# Shaping a helical minibinder against a bacterial quinone dehydrogenase

The starting design is a 67-residue minibinder, two helices joined by a loop, which the prediction cannot seat in any reliable position on its target, an NAD(P)H dehydrogenase (quinone) from Bacillota. All structures here are computed, and the effect of each change is read from a prediction model's rating of the interface rather than measured.

Target sequence: MSKKILVINASPNRNGNTAHFVQTLLAGRHYETLNLVDYHFGGLGQVFAEDDFEEIYQAMVSADVLVFGSPMYWHTFAGPLKVLLDRIYVHEGTDDLAGKDLFFIIQGTAPSHESIASTDFIISRFAQIYGLNYKGKANYLSEIKALQAKL

Starting binder sequence: SREELIEERKKMKQVRENSIKELEEHIKNWKTNKKYSEAQKQMMLFEMVMNIIDSEQIIKELEEKIQ

Co-folded model of the target and the binder:
Amino acid sequence: MSKKILVINASPNRNGNTAHFVQTLLAGRHYETLNLVDYHFGGLGQVFAEDDFEEIYQAMVSADVLVFGSPMYWHTFAGPLKVLLDRIYVHEGTDDLAGKDLFFIIQGTAPSHESIASTDFIISRFAQIYGLNYKGKANYLSEIKALQAKL
Amino acid sequence: SREELIEERKKMKQVRENSIKELEEHIKNWKTNKKYSEAQKQMMLFEMVMNIIDSEQIIKELEEKIQ
Repeated sequence: MSKKILVINASPNRNGNTAHFVQTLLAGRHYETLNLVDYHFGGLGQVFAEDDFEEIYQAMVSADVLVFGSPMYWHTFAGPLKVLLDRIYVHEGTDDLAGKDLFFIIQGTAPSHESIASTDFIISRFAQIYGLNYKGKANYLSEIKALQAKL
Repeated sequence: SREELIEERKKMKQVRENSIKELEEHIKNWKTNKKYSEAQKQMMLFEMVMNIIDSEQIIKELEEKIQ
């Protein structure tokens, strides 16, 4: 079966370590990438004349598999990803994302156990609330092979 | 396997080289780049530097495992 895979890349670097981890995870598969650095959207409660959130959200709705890719900034994932998750709250109670698989790539130099656990908790709870099938995360290249088996 | 480690080291060295090139282009084009705000360009610079540092550490770890 051919699944539609969408990568949400929260790194401002399109071809950096996050992208390499994602490419390793998805080797041999077709996928599309949304690079959040190219989109303009405000936090929950902000009002902008032009706001790209619904465009990003509808791309997520159209995919079968979501991959969130992020560097580790200040012990957690990058701010643009957090803002995106906050904005999805306006669609709480819908089934728009239900049943999709979710993979999480999160990397940085020597993350603490606390940072690994807290980011995994946040993403797992997001998945639980919106009905996604959370397949797990990778902080290290060595974890990618096991994660690939769940695709 | 040792072959997988050697191949991954090669890929990581290429990622590092590309990141250095992207850093150089970002700095070279900073003044004329109108696509991004000053704050966005600063954030991109920070991550380019962090990508290089992280890739160096990953390469060192792979070299230790290959040895």

Each design is made from the running best, initially the starting sequence, and compared with it. Changes always refer to binder residues.

## The second helix and the connecting loop

Design 1 makes the change N51→F in the second helix, where the asparagine has no assignable partner because the binder's position is unsettled. It underperforms in silico and is dropped. The phenylalanine version is equally hard to place, so no contact explains the decline.

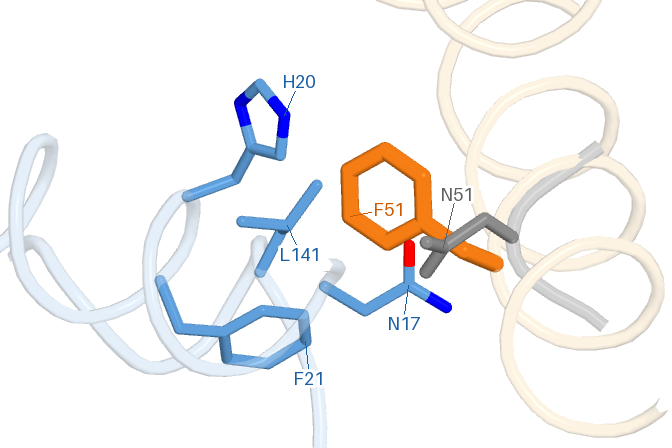
N51→F near target N17, H20, F21 and L141, with the old binder laid onto the new pose; in close-ups the old side chain is gray, the new one orange and the target's residues blue. Here and below, any dashes link polar atoms that lie close in one sampled model; a bond that most other predictions lack is treated as absent in the text.

Design 2 combines Y36→N in the loop with S55→A in the second helix; neither original residue has a defined contact. It ranks far better and becomes the running best. The binder now has a position on the target, yet N36 holds no steady contact and A55 only grazes target N17. Alanine may stabilize the helix, or removing the tyrosine may ease docking, but the contacts do not account for the gain.

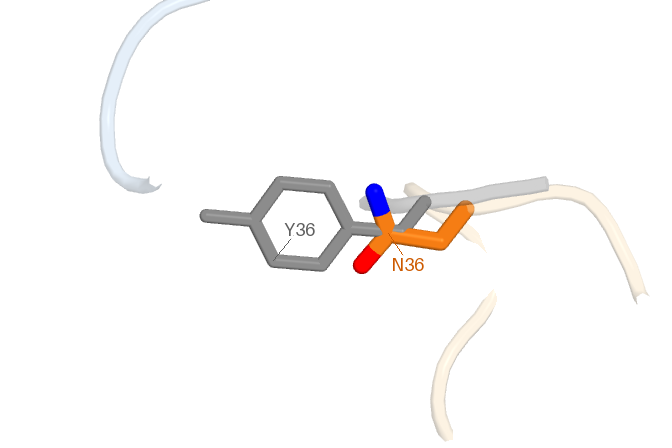
Y36→N, with the old binder laid onto the new pose and no target residue near enough to draw.

Design 3 changes neighbours in the second helix, F46→H and E47→M. F46 brushes target W74, while E47 lies against target P12 and Y73 and hydrogen-bonds to Y73 through its backbone. The pair is predicted to boost binding and is carried forward. H46 packs against and hydrogen-bonds to Y73, and M47 nestles among P12, P71 and Y73. Binder M43 also meets Y73, while binder M50 leaves it. Methionine plausibly suits this cluster of rings better than a charged glutamate, though the two changes cannot be separated here.

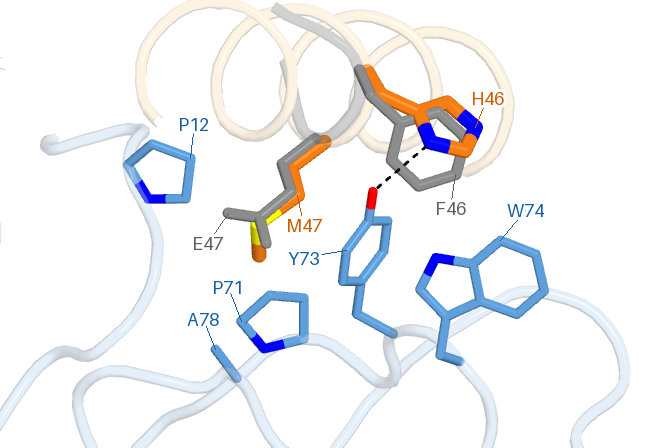
E47→M and F46→H beside target P12, P71, Y73, W74 and A78.

## The helix faces and the loop near target V37

Design 4 pairs E8→S in the first helix with M48→V in the second. E8 hydrogen-bonds to target H20 and rests on target L141, and M48 covers target P12. The result is far inferior by the score and is discarded. The binder loses its defined position, perhaps because the shorter side chains cannot reach their partners.

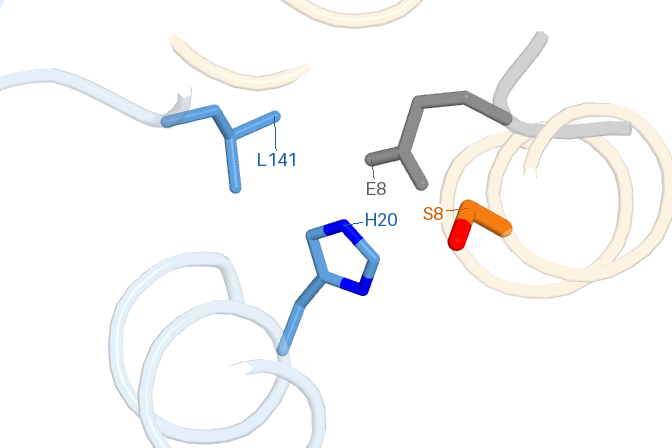
E8→S beside target H20 and L141.

In design 5, E8→H and K11→L alter the first helix where it faces target H20, which hydrogen-bonds to E8 and lies against K11. This design ranks far worse, leaving the running best unchanged. No dependable pose remains. H20 may prefer a carboxylate partner and the long, flexible lysine beside it, but either change could be responsible.

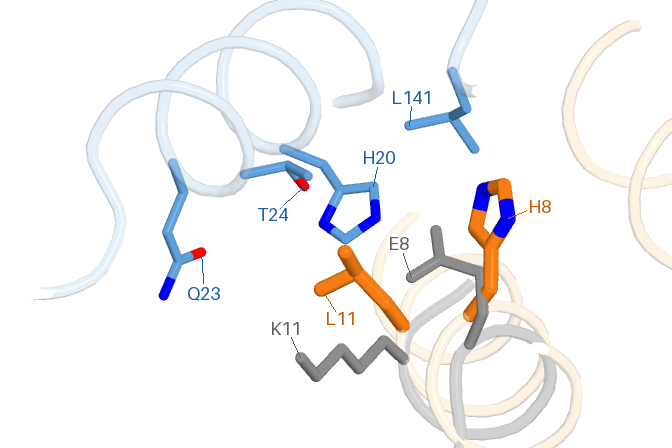
E8→H and K11→L, laid onto the earlier pose, with target H20, Q23, T24 and L141.

Design 6 returns to the loop with N36→H, replacing a residue that has no lasting contact with the target. It outperforms the running best in silico and takes its place. H36 hydrogen-bonds to the backbone of target V37, and binder M44 now packs against the same valine. As the only change, histidine earns the credit; its ring probably carries a hydrogen-bonding group to a spot that asparagine cannot hold.

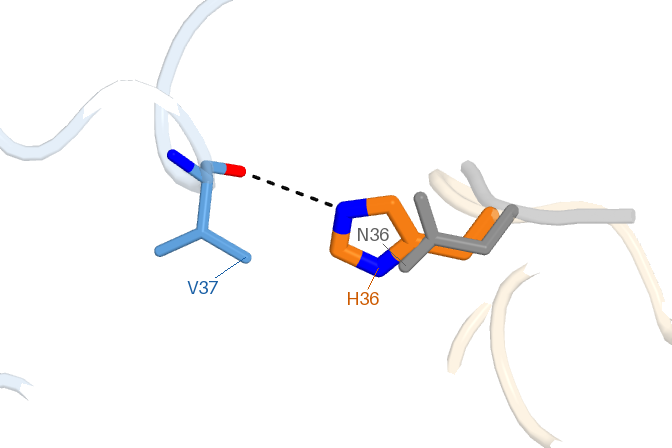
N36→H beside target V37.

## The surface around target H20, F21 and Y73

Design 7 introduces M12→E and V15→Q in the first helix. M12 rests on target H20, and V15 fits against target G16, N17 and H20. Together the changes are predicted to diminish binding sharply, and they are not kept. The model can no longer place the binder reliably. A likely reason is that polar groups are costly to bury where nonpolar side chains had covered the target's helix.

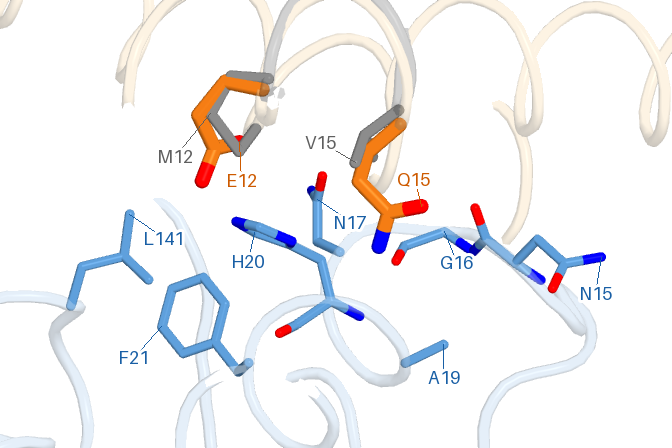
V15→Q and M12→E, laid onto the earlier pose, with target N15, G16, N17, A19, H20, F21 and L141.

Design 8 makes the changes M12→I and I58→F, at positions that pack against target H20 and F21, respectively. By the score it is far inferior, and it is set aside. I12 still touches H20, but F58 lies on target N17 instead of F21, and binder D54 loses its packing on target G108 and T109 and its hydrogen bond to the T109 backbone. The bulkier ring may displace this end of the second helix, although the branched isoleucine at 12 could also contribute.

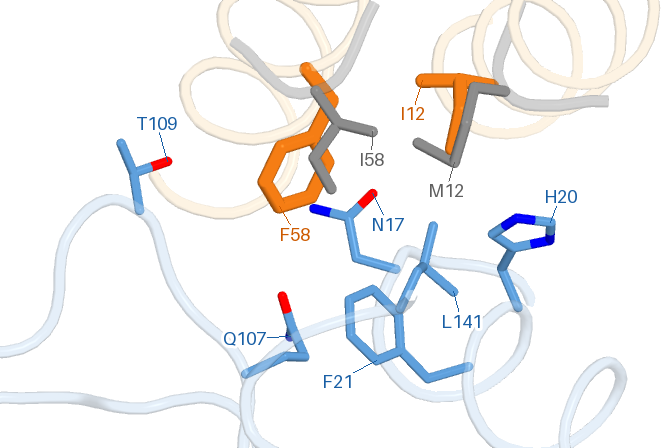
I58→F and M12→I among target N17, H20, F21, Q107, T109 and L141.

Design 9 joins K13→L, at a first-helix position without a steady target contact, to H46→F, which reverts the residue that packs against and hydrogen-bonds to target Y73. It ranks about the same, so the running best stands. L13 likewise finds no partner, and F46 keeps the packing on Y73 without the hydrogen bond. Elsewhere, packing lapses between binder E22 and target N15, binder N51 and target N17, and binder D54 and target T109. The hydrogen bond at 46 thus seems dispensable, unless the leucine offsets its loss.

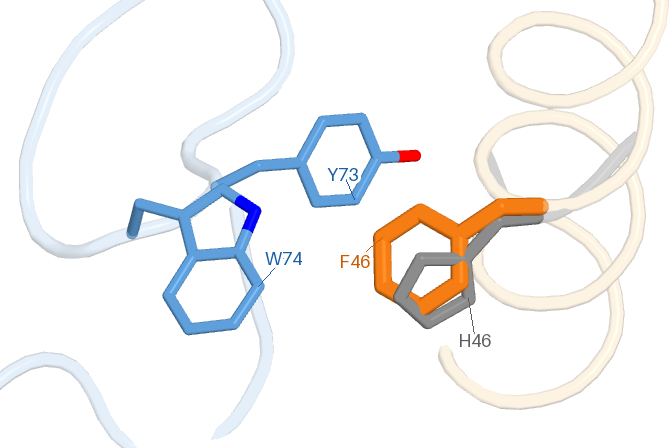
H46→F beside target Y73 and W74.

## The target loop from P12 to G16 and its surroundings

Design 10 tests E22→S with H46→W. E22, in the first helix, lies along target N13, R14 and N15, hydrogen-bonding to both asparagines and to the backbone of R14 and N15; H46 engages target Y73. The design underperforms by a wide margin in silico and is dropped. S22 merely skims N13, and W46 rests on target W74 instead of Y73. Binder M43 also leaves Y73, although binder M47 gains a backbone hydrogen bond to it, M50 packs against it, and K35 forms a salt bridge with target D38. These gains apparently cannot offset the lost glutamate network, the shifted ring, or both.

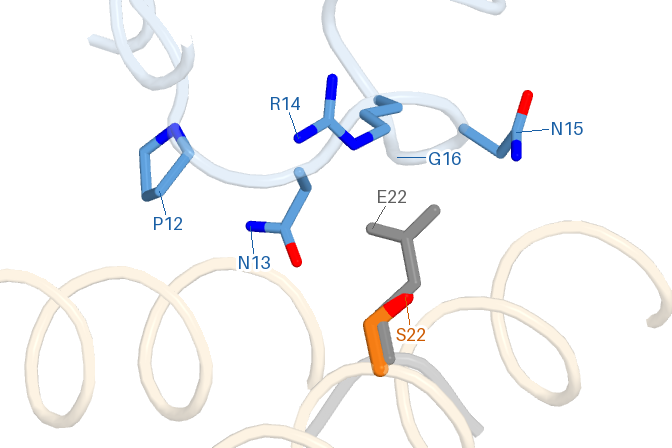
E22→S beside target P12, N13, R14, N15 and G16.

In design 11, V15→L enlarges the residue against target G16, N17 and H20, and E22→R replaces the glutamate on the N13–N15 loop. A large drop in binding is predicted, and neither change is retained. The pose becomes uncertain. Arginine cannot accept hydrogen bonds as a carboxylate does and brings positive charge near target R14, while leucine may crowd its site.

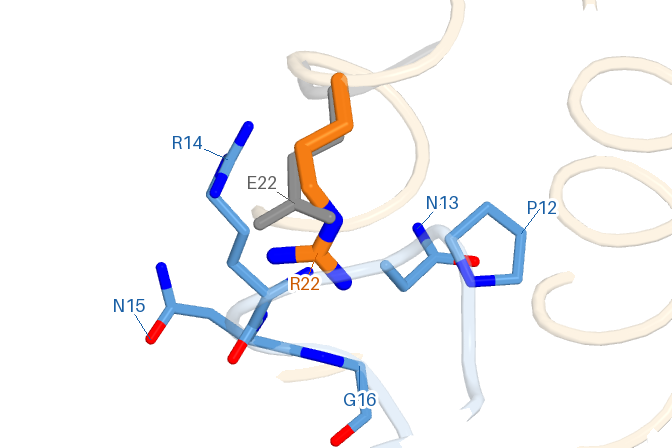
E22→R, laid onto the earlier pose, with target P12, N13, R14, N15 and G16.

Design 12 reverses two charges in the first helix with E4→R and E22→K. E4 has only a glancing contact with target K145, whereas E22 is closely tied to the N13–N15 loop. The design ranks far worse and is discarded. It has no settled position on the target. Lysine, like arginine, would be a poor partner for backbone NH groups, and R4 may add repulsion from K145.

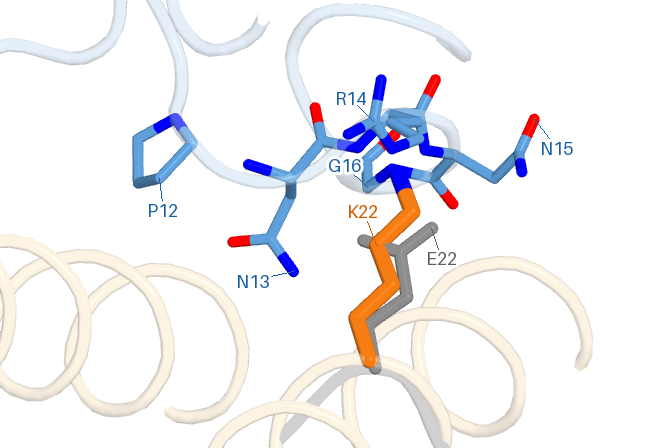
E22→K, laid onto the earlier pose, with target P12, N13, R14, N15 and G16.

Design 13 exchanges charges through E8→K and K35→E. E8 contacts target H20 and L141, and the loop residue K35 lies against target D38 and hydrogen-bonds to its backbone. The score finds this design far inferior, so the running best holds. No reliable pose emerges. E35 would set an acid beside an acid, and K8 removes the carboxylate that paired with H20; either might unseat the binder.

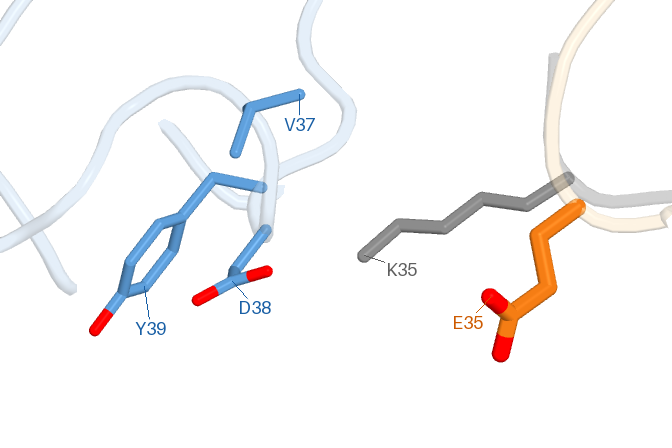
K35→E, laid onto the earlier pose, with target V37, D38 and Y39.

Design 14 approaches the target loop from both helices, with E22→Y at the residue bonded to N13–N15 and M48→S at the one covering P12. In silico it underperforms heavily and is not kept. The binder's placement is again unresolved. Tyrosine's hydroxyl probably cannot reproduce the carboxylate's hydrogen bonds, and serine offers proline little nonpolar surface.

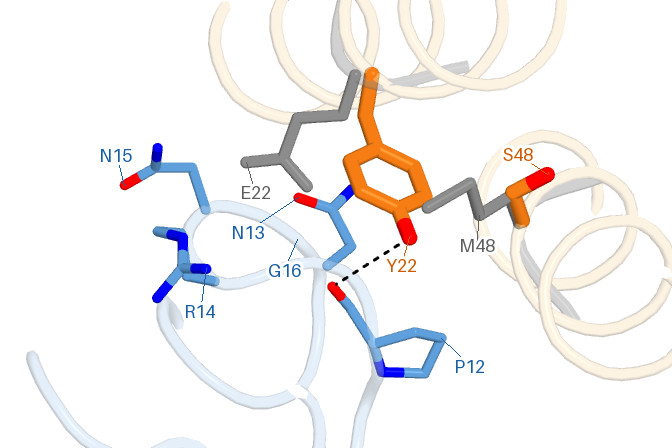
E22→Y and M48→S around target P12, N13, R14, N15 and G16.

Design 15 combines S19→H with M48→T. S19, in the first helix, lightly touches target N13, N15 and G16, and M48 lies on target P12. The changes are predicted to diminish binding greatly and are dropped. The model finds no trustworthy pose. Histidine may not fit the gap that serine occupies, and threonine, like valine and serine before it, may be too short to cover P12.

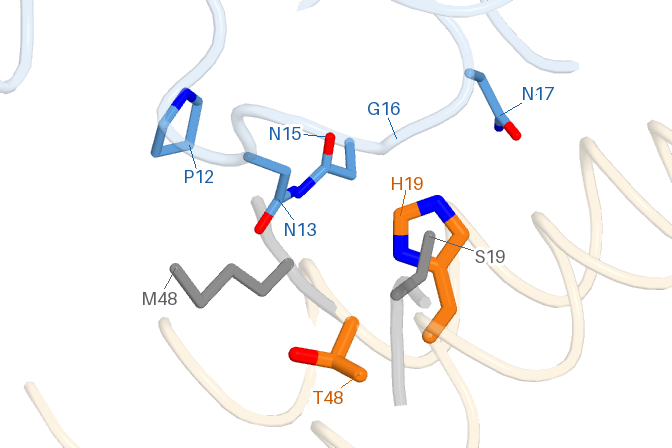
S19→H and M48→T around target P12, N13, N15, G16 and N17.

## The patches at target T109, P71 and N17

Design 16 makes two conservative changes, K11→R and D54→N. K11 rests on target H20, while D54, in the second helix, packs against target G108 and T109 and hydrogen-bonds to both the side chain and backbone of T109. The design ranks far worse, and the running best remains. Its docking is no longer well defined. Asparagine's neutral amide may be a weaker acceptor for T109, or the broad end of arginine may fit poorly beside H20.

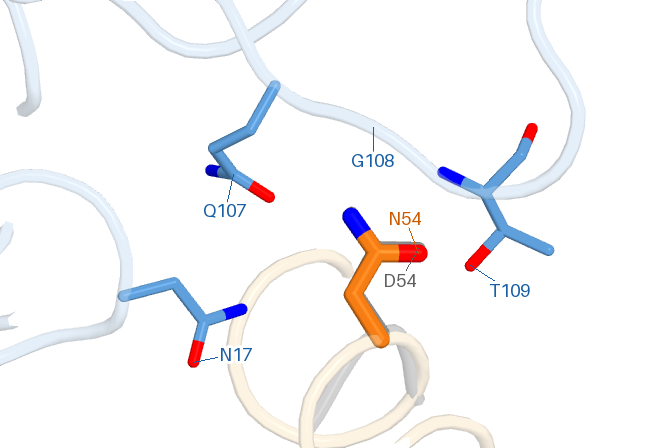
D54→N, laid onto the earlier pose, with target N17, Q107, G108 and T109.

Design 17 carries S19→Q, at the serine skirting target N13, N15 and G16, and M47→V, at the methionine among target P12, P71 and Y73. It proves far inferior by the score and is set aside. The binder cannot be placed with confidence. Glutamine may crowd the loop as histidine might have, and valine is probably too short to fill the space between the rings.

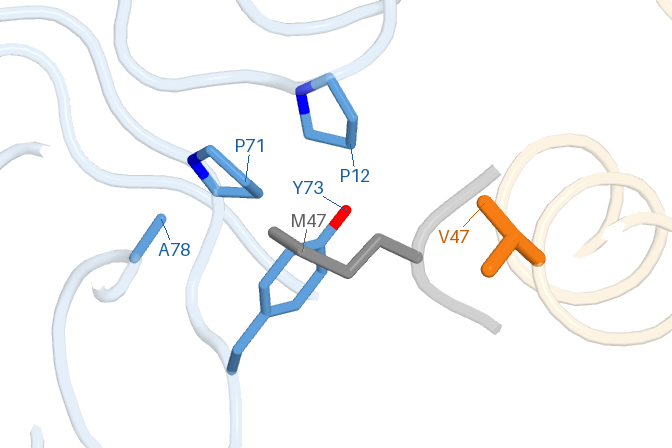
M47→V beside target P12, P71, Y73 and A78.

Design 18 makes the single change V15→I, adding one carbon to the side chain that meets target G16, N17 and H20. It underperforms in silico and is not carried forward. I15 keeps G16 and H20 but loses N17. This suggests a site closely fitted to valine, consistent with the outcomes of the paired changes that placed leucine or glutamine here.

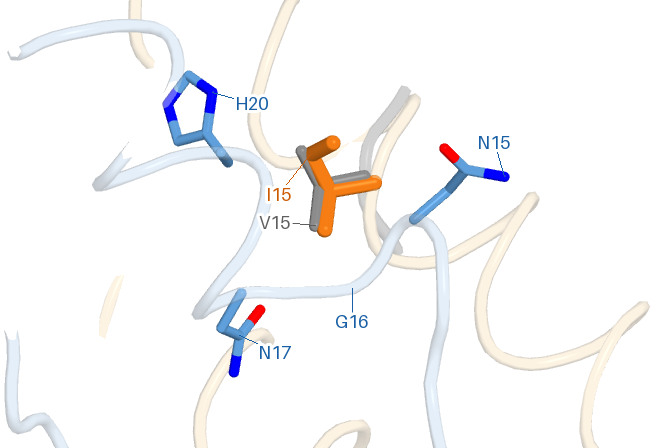
V15→I beside target N15, G16, N17 and H20.

## What the target asks of a binder

The overall best is design 6, which differs from the start by Y36→H, F46→H, E47→M and S55→A. It ranks far better than the starting design, and its predicted interface is confident.

Final binder sequence: SREELIEERKKMKQVRENSIKELEEHIKNWKTNKKHSEAQKQMMLHMMVMNIIDAEQIIKELEEKIQ

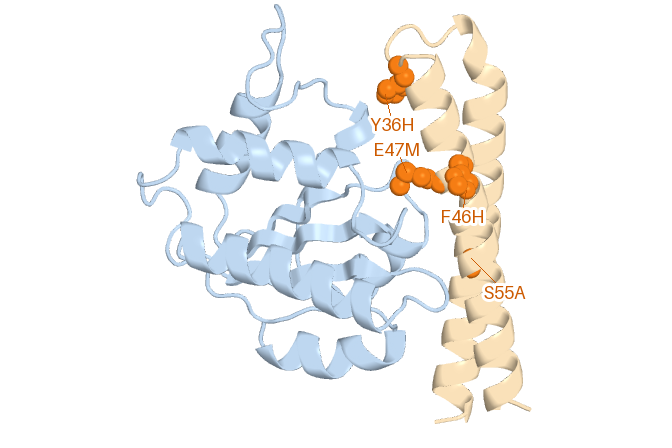
The final complex, with the target in pale blue, the binder in pale orange and the side chains that differ from the start as orange spheres.

The predictions favor acidic side chains at three binder positions: E22 on the target's N13–N15 loop, D54 at G108 and T109, and E8 at H20. Every design replacing one of these ranks far worse, although each also carries a second change. Binder N51 adds hydrogen bonds to target N17, and in the binder's loop the predictions favor histidine at 36 for the backbone of target V37 and lysine at 35 beside target D38.

Between these polar contacts, the modelled interface relies on well-fitted packing. The binder's methionines 43, 44, 47 and 48 cover target P12, V37, P71 and Y73, and either histidine or phenylalanine appears to serve at 46. Binder K11, M12 and V15 surround target H20, with valine preferred to isoleucine at 15, while binder I58 meets target F21 and Q57 meets T109.

With the caution that most evidence comes from paired changes, the predictions argue against removing or reversing the charges at 8, 22, 35 and 54, shortening the methionines at 47 and 48, putting polar residues at 12 and 15, and adding bulk at 15, 19 or 58 or a tryptophan at 46.